# Variants of a minibinder against a TNase-like domain-containing protein

The target is a TNase-like domain-containing protein from Alphaproteobacteria.

Target sequence: MTRPTPLRRRWLAFVALPLAAAGGFALWPDTGEAQGREDEDGTERALFPVCSGPVRVTCVVDGDTIWYRGTKIRIADIDTPEVTRPGCPRERELGRRATERLRQLLNAGAFRLETPPGGRTQDRFGRELRIITRGGQSLGNVLVSEGLAHRWGGSKRGWCGAART

Starting binder: GGPTPEKRVENEAFLRRVMAMVAEYMRVRDPDEMRRAREEILAAFREHLRARGFTPAEIKEDVEDLEKALRKGDPDDTELFLRYVLAQR

Co-folded model of the target and the binder:
């Protein structure tokens, strides 16, 4: 149930009807239009703490996983080191840095949540898949350039040395 | 095609056993014990997938995904993933 309407289109326009009221259970408030507000077109802004506790609405879990407005999102274009049960101390340390850096990037301003190429919107864990961008550039790529993430689908290097797998 | 009824029973028994291993893994705090417990879970999973006829490429991918889930330390996500994979065969 986490699918946002792809922006549904609300086909029905309308406005004018006097009464119709009754009849229609409008199928959907696909009229998600914000009454002429253009600054809401796909641009997101929020303050992200690091997640704590069981109630999660908007927070950073780690460098490639966040909660946003109650939805758990996997950042689809990268893999970051794990912080909770890492494979080695280096993985934990890099993961802490990646987590904090992602938090800083998200809090620095507006961003967009883009669907990954190929159209898949959820992973096998039930998380929504998104790429986070600002000005057309992936925030995940910033983490990659800083050595805090690997591109997803690229090198399968571990964080703990060549003998990892 | 999904698993036969007999294979579904075997998959549920496996799932129950692995989730008990995951629960124990989540209690371990020593890094070396954590790694060894994780490796036991992955070995059991690999063997089960092999017995279900998954290809080597599928097994590699699924084992890597399970390892990431175990390192993330969220047993609910781990169980959801396992149910997803086991529903395939």
């Amino acid at each position: 149930m986490t699918r946002p309407t792809p922006l549904r289109r609300r086909w029905l326009a309308f406005v004018a009807l006097p009464l119709a009221a009754a009849g229609g259970f409008a199928l959907w408030p696909d009229t998600g239009e914000a009454q002429g507000r253009e600054d809401e077109d796909g641009t997101e802004r929020a303050l992200f703490p690091v997640c704590s506790g069981p109630v999660r609405v908007t927070c950073v879990v780690d460098g490639d996983t966040i909660w946003y407005r109650g939805t758990k999102i996997r950042i689809a274009d990268i893999d970051t080191p794990e912080v909770t049960r890492p494979g080695c101390p280096r993985e934990r340390e890099l993961g802490r840095r990646a987590t904090e850096r992602l938090r800083q990037l998200l809090n620095a301003g507006a961003f967009r949540l883009e669907t990954p190429p190929g159209g898949r919107t959820q992973d096998r864990f039930g998380r929504e898949l998104r790429i986070i961008t600002r000005g057309g550039q992936s925030l995940g790529n910033v983490l990659v350039s800083e050595g805090l993430a690997h591109r997803w689908g690229g090198s399968k290097r571990g964080w703990c040395g060549a003998a990892r797998t | 095609g999904g698993p036969t009824p007999e294979k579904r029973v075997e998959n549920e028994a496996f799932l129950r056993r692995v989730m008990a291993m995951v629960a124990e893994y989540m209690r371990v705090r020593d890094p070396d014990e954590m790694r060894r417990a994780r490796e036991e879970i992955l070995a059991a999973f690999r063997e089960h997938l092999r017995a279900r006829g998954f290809t080597p490429a599928e097994i590699k991918e699924d084992v890597e995904d399970l390892e990431k889930a175990l390192r993330k330390g969220d047993p609910d996500d781990t169980e959801l993933f396992l149910r997803y994979v086991l529903a395939q065969r």

However plausible, the structures and binding effects described here are predictions, not measurements.

Round 1. The swap is P to F at position 31, in binder helix 2. The proline's contacts are unknown, since the starting design cannot be reliably placed on the target. Following the swap, the target is predicted to be bound far better. F31 rests against target P86, C88, P89 and R92, where the prolines probably offer its ring a nonpolar surface. This variant becomes the reference, the best design so far, on which each round builds until a better one replaces it.

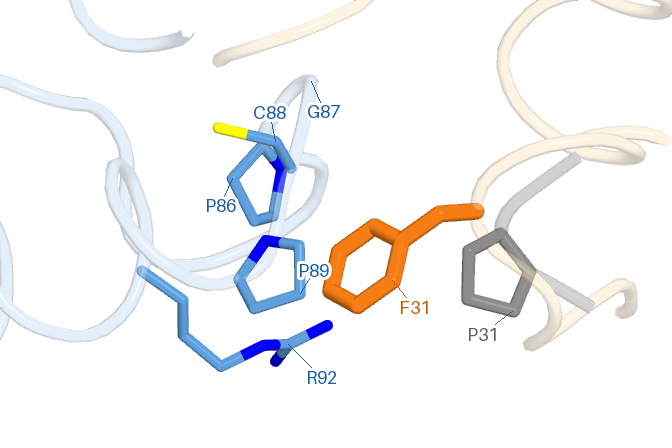
P to F at position 31 near target P86, G87, C88, P89 and R92, with the old side chain gray, the new one orange and target residues blue. Dashes in these pictures mark polar contacts in a single prediction; the text counts only contacts that most of the models share.

Round 2. The swap is K to Y at position 72, in helix 3. The lysine forms salt bridges with target D62, D64 and E82, hydrogen-bonds to T65 and lies near the like-charged R127. Introduce tyrosine and what you get is a steep decline in predicted binding. The binder no longer has a dependable placement, perhaps because the bulky ring cannot fit this polar site.

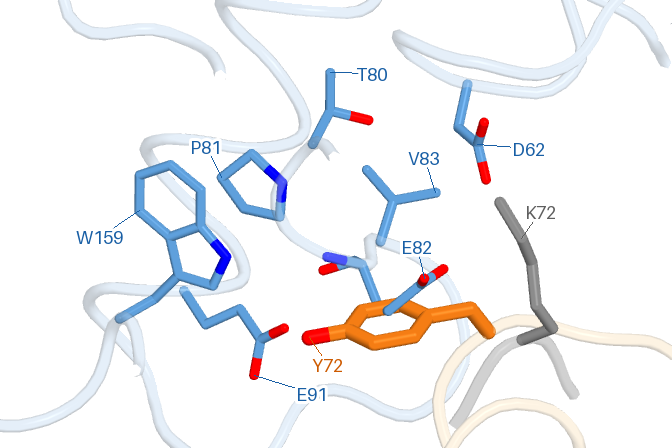
K to Y at position 72, overlaid on the earlier design's pose, with target D62, T80, P81, E82, V83, E91 and W159.

Round 3. The swap is F to A at position 31, whose ring touches target P86, C88, P89 and R92. The binder ends up with much weaker predicted binding. Its placement is again uncertain, suggesting that the first round's gain needs the large side chain and not just the removal of proline.

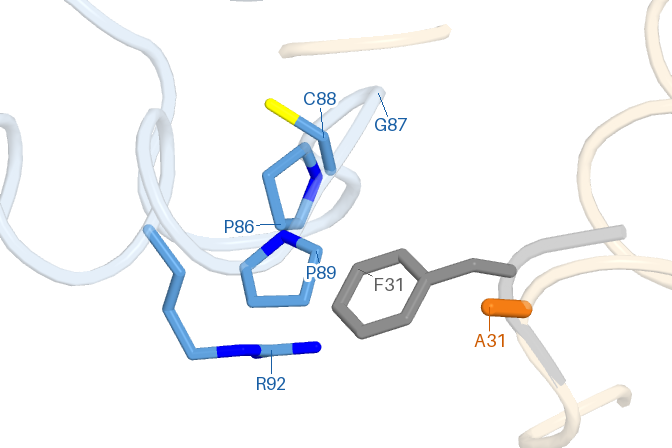
F to A at position 31, with target P86 through P89 and R92.

Round 4. The swap is D to V at position 77, in helix 4, where aspartate forms a salt bridge with target K72. Against the target, the variant is predicted to perform worse than the reference. Valine touches target F125, which apparently does not repay the lost charge pair.

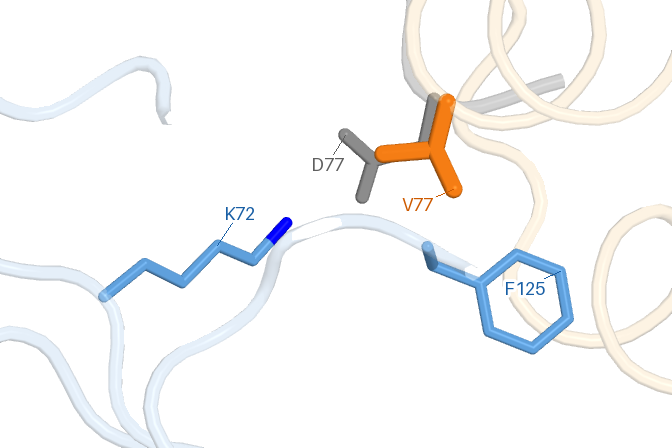
D to V at position 77, with target K72 and F125.

Round 5. The swap is E to Q at position 64, in helix 3, where glutamate only grazes target K156. The modelled variant performs on par with the reference. Glutamine is just as peripheral, so the charge here probably matters little. Binder F31 also trades contact with target R92 for G87.

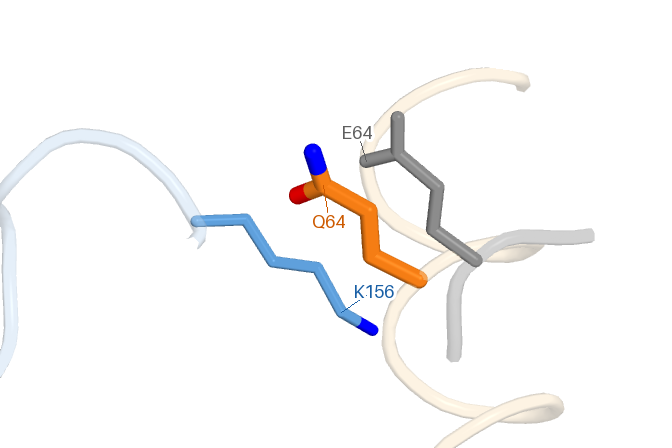
E to Q at position 64, with target K156.

Round 6. The swap is D to Y at position 65, in helix 3, where aspartate pairs with target R124. Following the swap, the target is expected to be bound about as well as by the reference. Tyrosine lies against target F125 and R127, and binder Y84 also reaches F125. The added packing may offset the lost salt bridge.

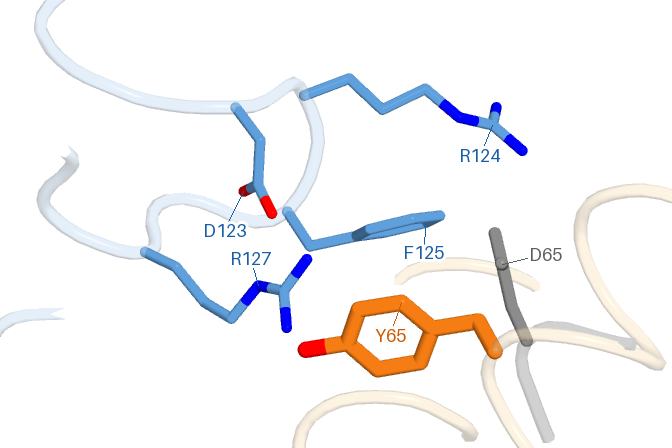
D to Y at position 65, with target D123, R124, F125 and R127.

Round 7. The swap is F to N at position 31, where the ring covers the target's P86 and P89 patch. Introduce asparagine and what you get is a decline in predicted binding. It merely brushes target P89 and seems too small and polar for this surface.

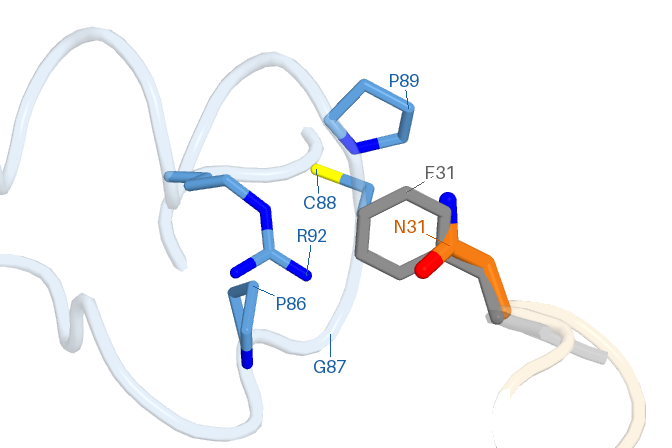
F to N at position 31, with target P86 through P89 and R92.

Round 8. The swap is Y to D at position 25, in helix 1, where tyrosine leans on target R85 and hydrogen-bonds to it through the backbone. The binder ends up with about the same predicted affinity. Aspartate keeps the backbone bond and replaces the packing with a salt bridge to R85, apparently an even trade.

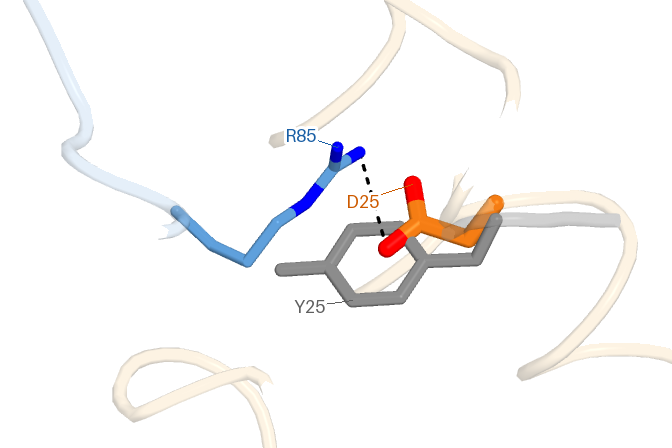
Y to D at position 25, with target R85.

Round 9. The swap is K to Q at position 72, whose lysine pairs with target D62, D64 and E82. The variant is predicted to perform on par with the reference. Glutamine gives up those salt bridges but hydrogen-bonds to target R127. Turning a likely repulsion from that arginine into a bond may make up the difference.

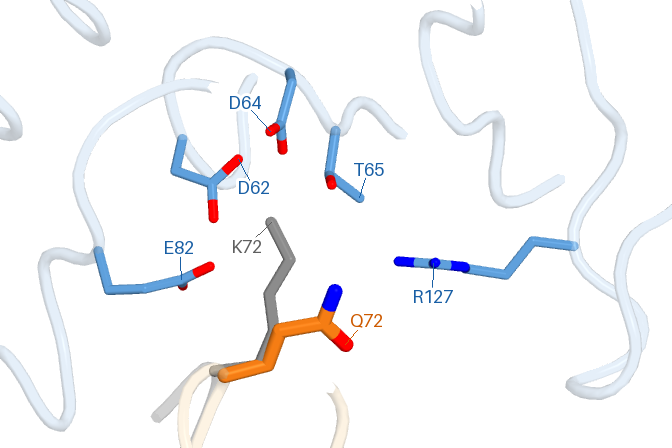
K to Q at position 72, with target D62, D64, T65, E82 and R127.

Round 10. The swap is G to N at position 73, in a binder loop that skims target T84 and R85. Against the target, the modelled variant performs worse than the reference. Asparagine sits against both residues, while binder M26 loses contact with R85. A side chain here may crowd the target loop or restrict a turn that glycine allows.

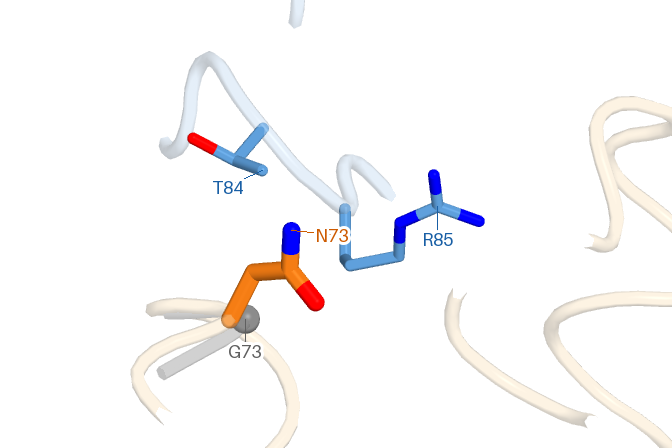
G to N at position 73, with target T84 and R85.

Round 11. The swap is F to M at position 81, in helix 4, where the ring contacts target R124 and F125. Following the swap, the target is predicted to be bound far better. Methionine touches only F125, but the binder shifts: its F31, E61 and D65 gain packing with target G87, R124 and F125 respectively, while its R71 loses a backbone hydrogen bond with target R85. The slimmer side chain probably lets the surfaces settle together. This variant becomes the reference.

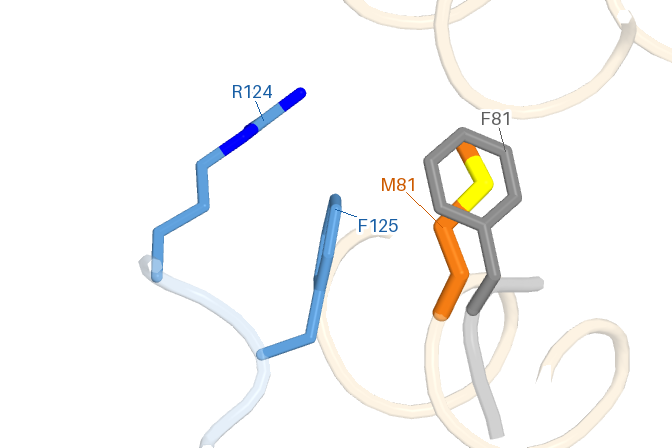
F to M at position 81, with target R124 and F125.

Round 12. The swap is K to D at position 72. The lysine still engages target D62, D64, T65 and E82, now with target R74 nearby. Introduce aspartate and what you get is a large drop in computed binding. The salt bridges vanish and the new acid lies near target E82, which likely repels it. Binder K68 also comes close to the like-charged target R74.

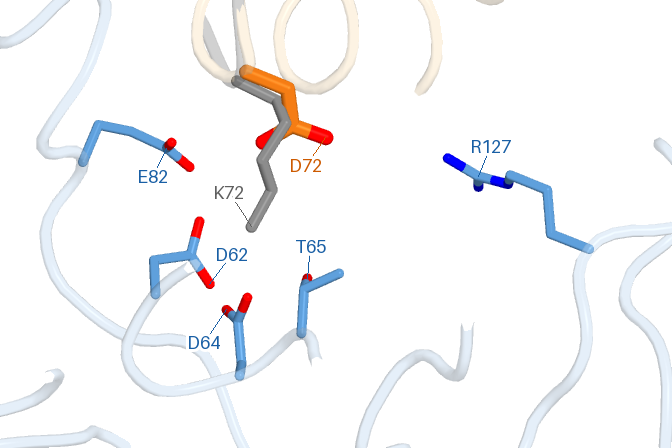
K to D at position 72, with target D62, D64, T65, E82 and R127.

Round 13. The swap is M to W at position 81, where methionine rests on target F125. The binder ends up with far weaker predicted binding. Tryptophan also touches F125, so the contacts alone do not explain the loss. Its bulk may prevent a close fit, as suspected for phenylalanine.

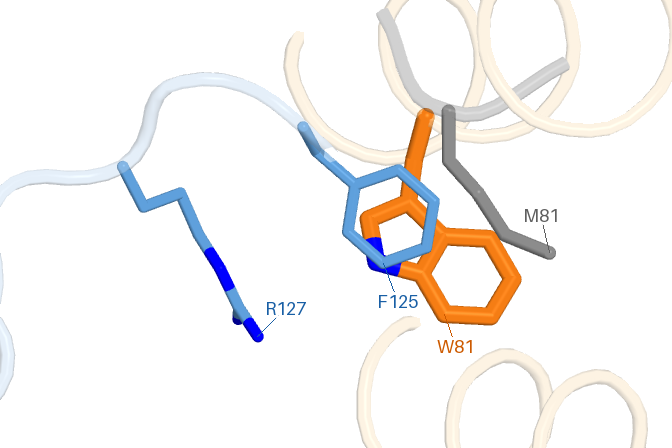
M to W at position 81, with target F125 and R127.

Round 14. The swap is F to T at position 31, whose ring now spans target P86, G87, C88 and P89. The variant is expected to perform worse than the reference. Threonine reaches only G87, consistent with this patch needing a broad nonpolar partner.

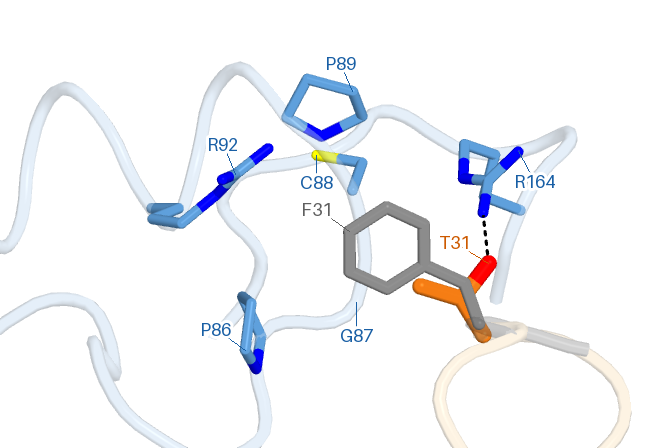
F to T at position 31, with target P86 through P89, R92 and R164.

Round 15. The swap is M to I at position 81, where methionine contacts target F125. Against the target, the modelled variant performs better than the reference. Isoleucine keeps that contact, and binder L80 gains one with target R127. A compact, branched side chain may seat helix 4 more snugly. This variant becomes the reference.

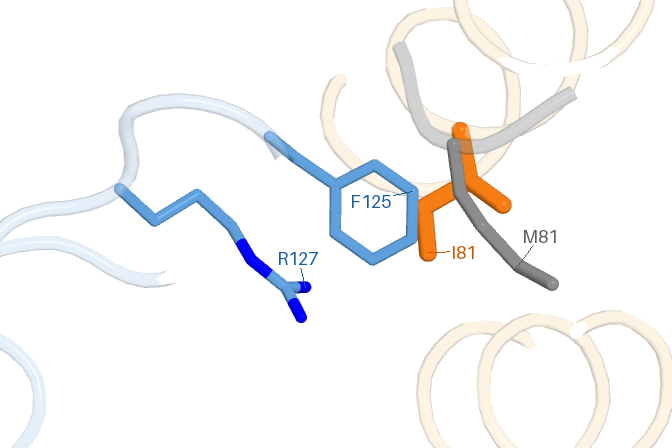
M to I at position 81, with target F125 and R127.

Round 16. The swap is Y to F at position 84, in helix 4, where tyrosine lies against target F125. Following the swap, the target is predicted to be bound about as well as by the reference. Phenylalanine touches target R124 as well as F125, and the hydroxyl appears dispensable.

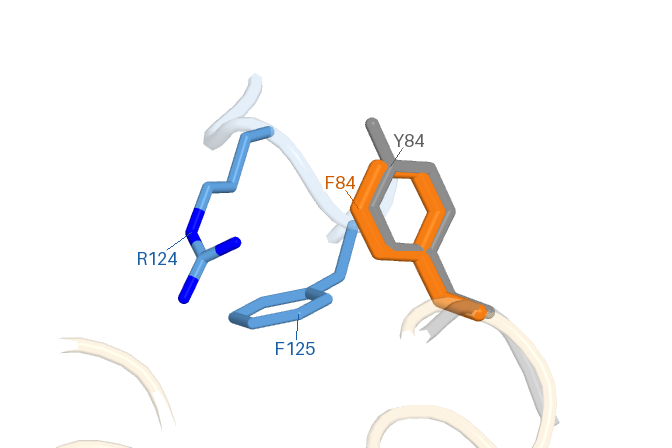
Y to F at position 84, with target R124 and F125.

Round 17. The swap is R to Q at position 29, in a binder loop, where arginine sits near the similarly positive target R85. Introduce glutamine and what you get is no real shift in predicted binding. It makes only glancing contact with R85, and the repulsion it removes is probably weak.

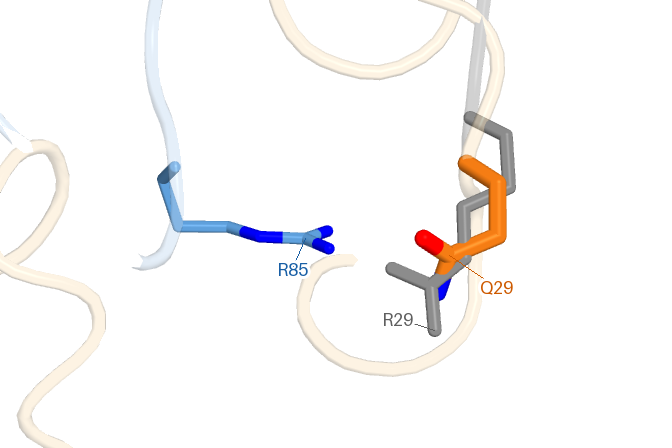
R to Q at position 29, with target R85.

Round 18. The swap is M to W at position 34, in helix 2, where methionine touches target R85. The binder ends up with weaker predicted binding. Tryptophan contacts target R85 and P86 and hydrogen-bonds to the P86 backbone, and binder R71 and K72 gain contacts along the same loop. However, binder M26 loses target R85 and binder F31 loses target G87, so the large ring may displace more useful packing.

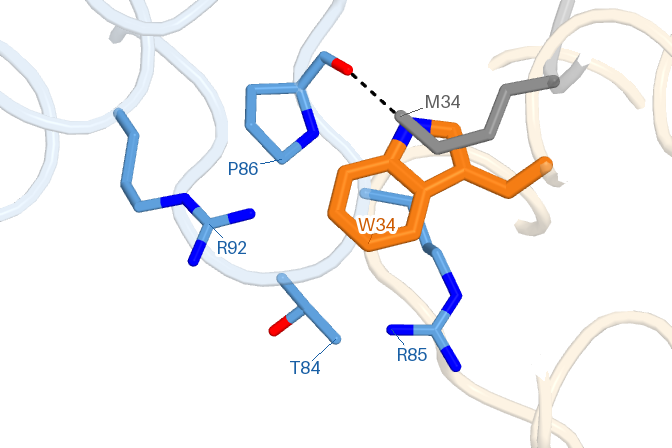
M to W at position 34, with target T84, R85, P86 and R92.

The best design overall comes from round 15 and carries P to F at position 31 and F to I at position 81. It is predicted to bind far better than the start, with a confidently modelled interface.

Final binder: GGPTPEKRVENEAFLRRVMAMVAEYMRVRDFDEMRRAREEILAAFREHLRARGFTPAEIKEDVEDLEKALRKGDPDDTELILRYVLAQR

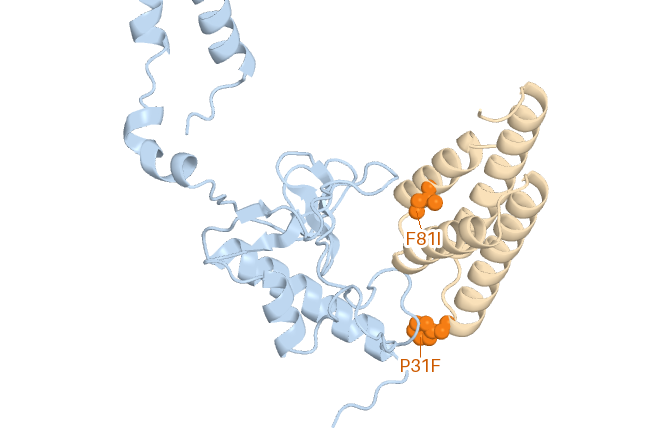
The final complex, with the target pale blue, the binder pale orange and side chains that differ from the start as orange spheres.

The predictions favor two nonpolar contacts of different sizes. Binder position 31 does best with phenylalanine across the target's P86 to P89 stretch, while proline, alanine, asparagine and threonine fall short. Position 81, against target F125, prefers an aliphatic side chain: isoleucine leads, methionine follows, and phenylalanine and tryptophan trail far behind.

Among polar contacts, the predictions favor lysine or glutamine at binder position 72, beside the target's acidic cluster and R127, and aspartate at position 77 to pair with target K72 and R127. Binder positions 25, 29, 64, 65 and 84 each tolerate the one alternative tried. The choices to avoid are tyrosine or aspartate at 72, valine at 77, and extra bulk at 34 or 73 around target R85, where added contacts come with weaker predicted binding.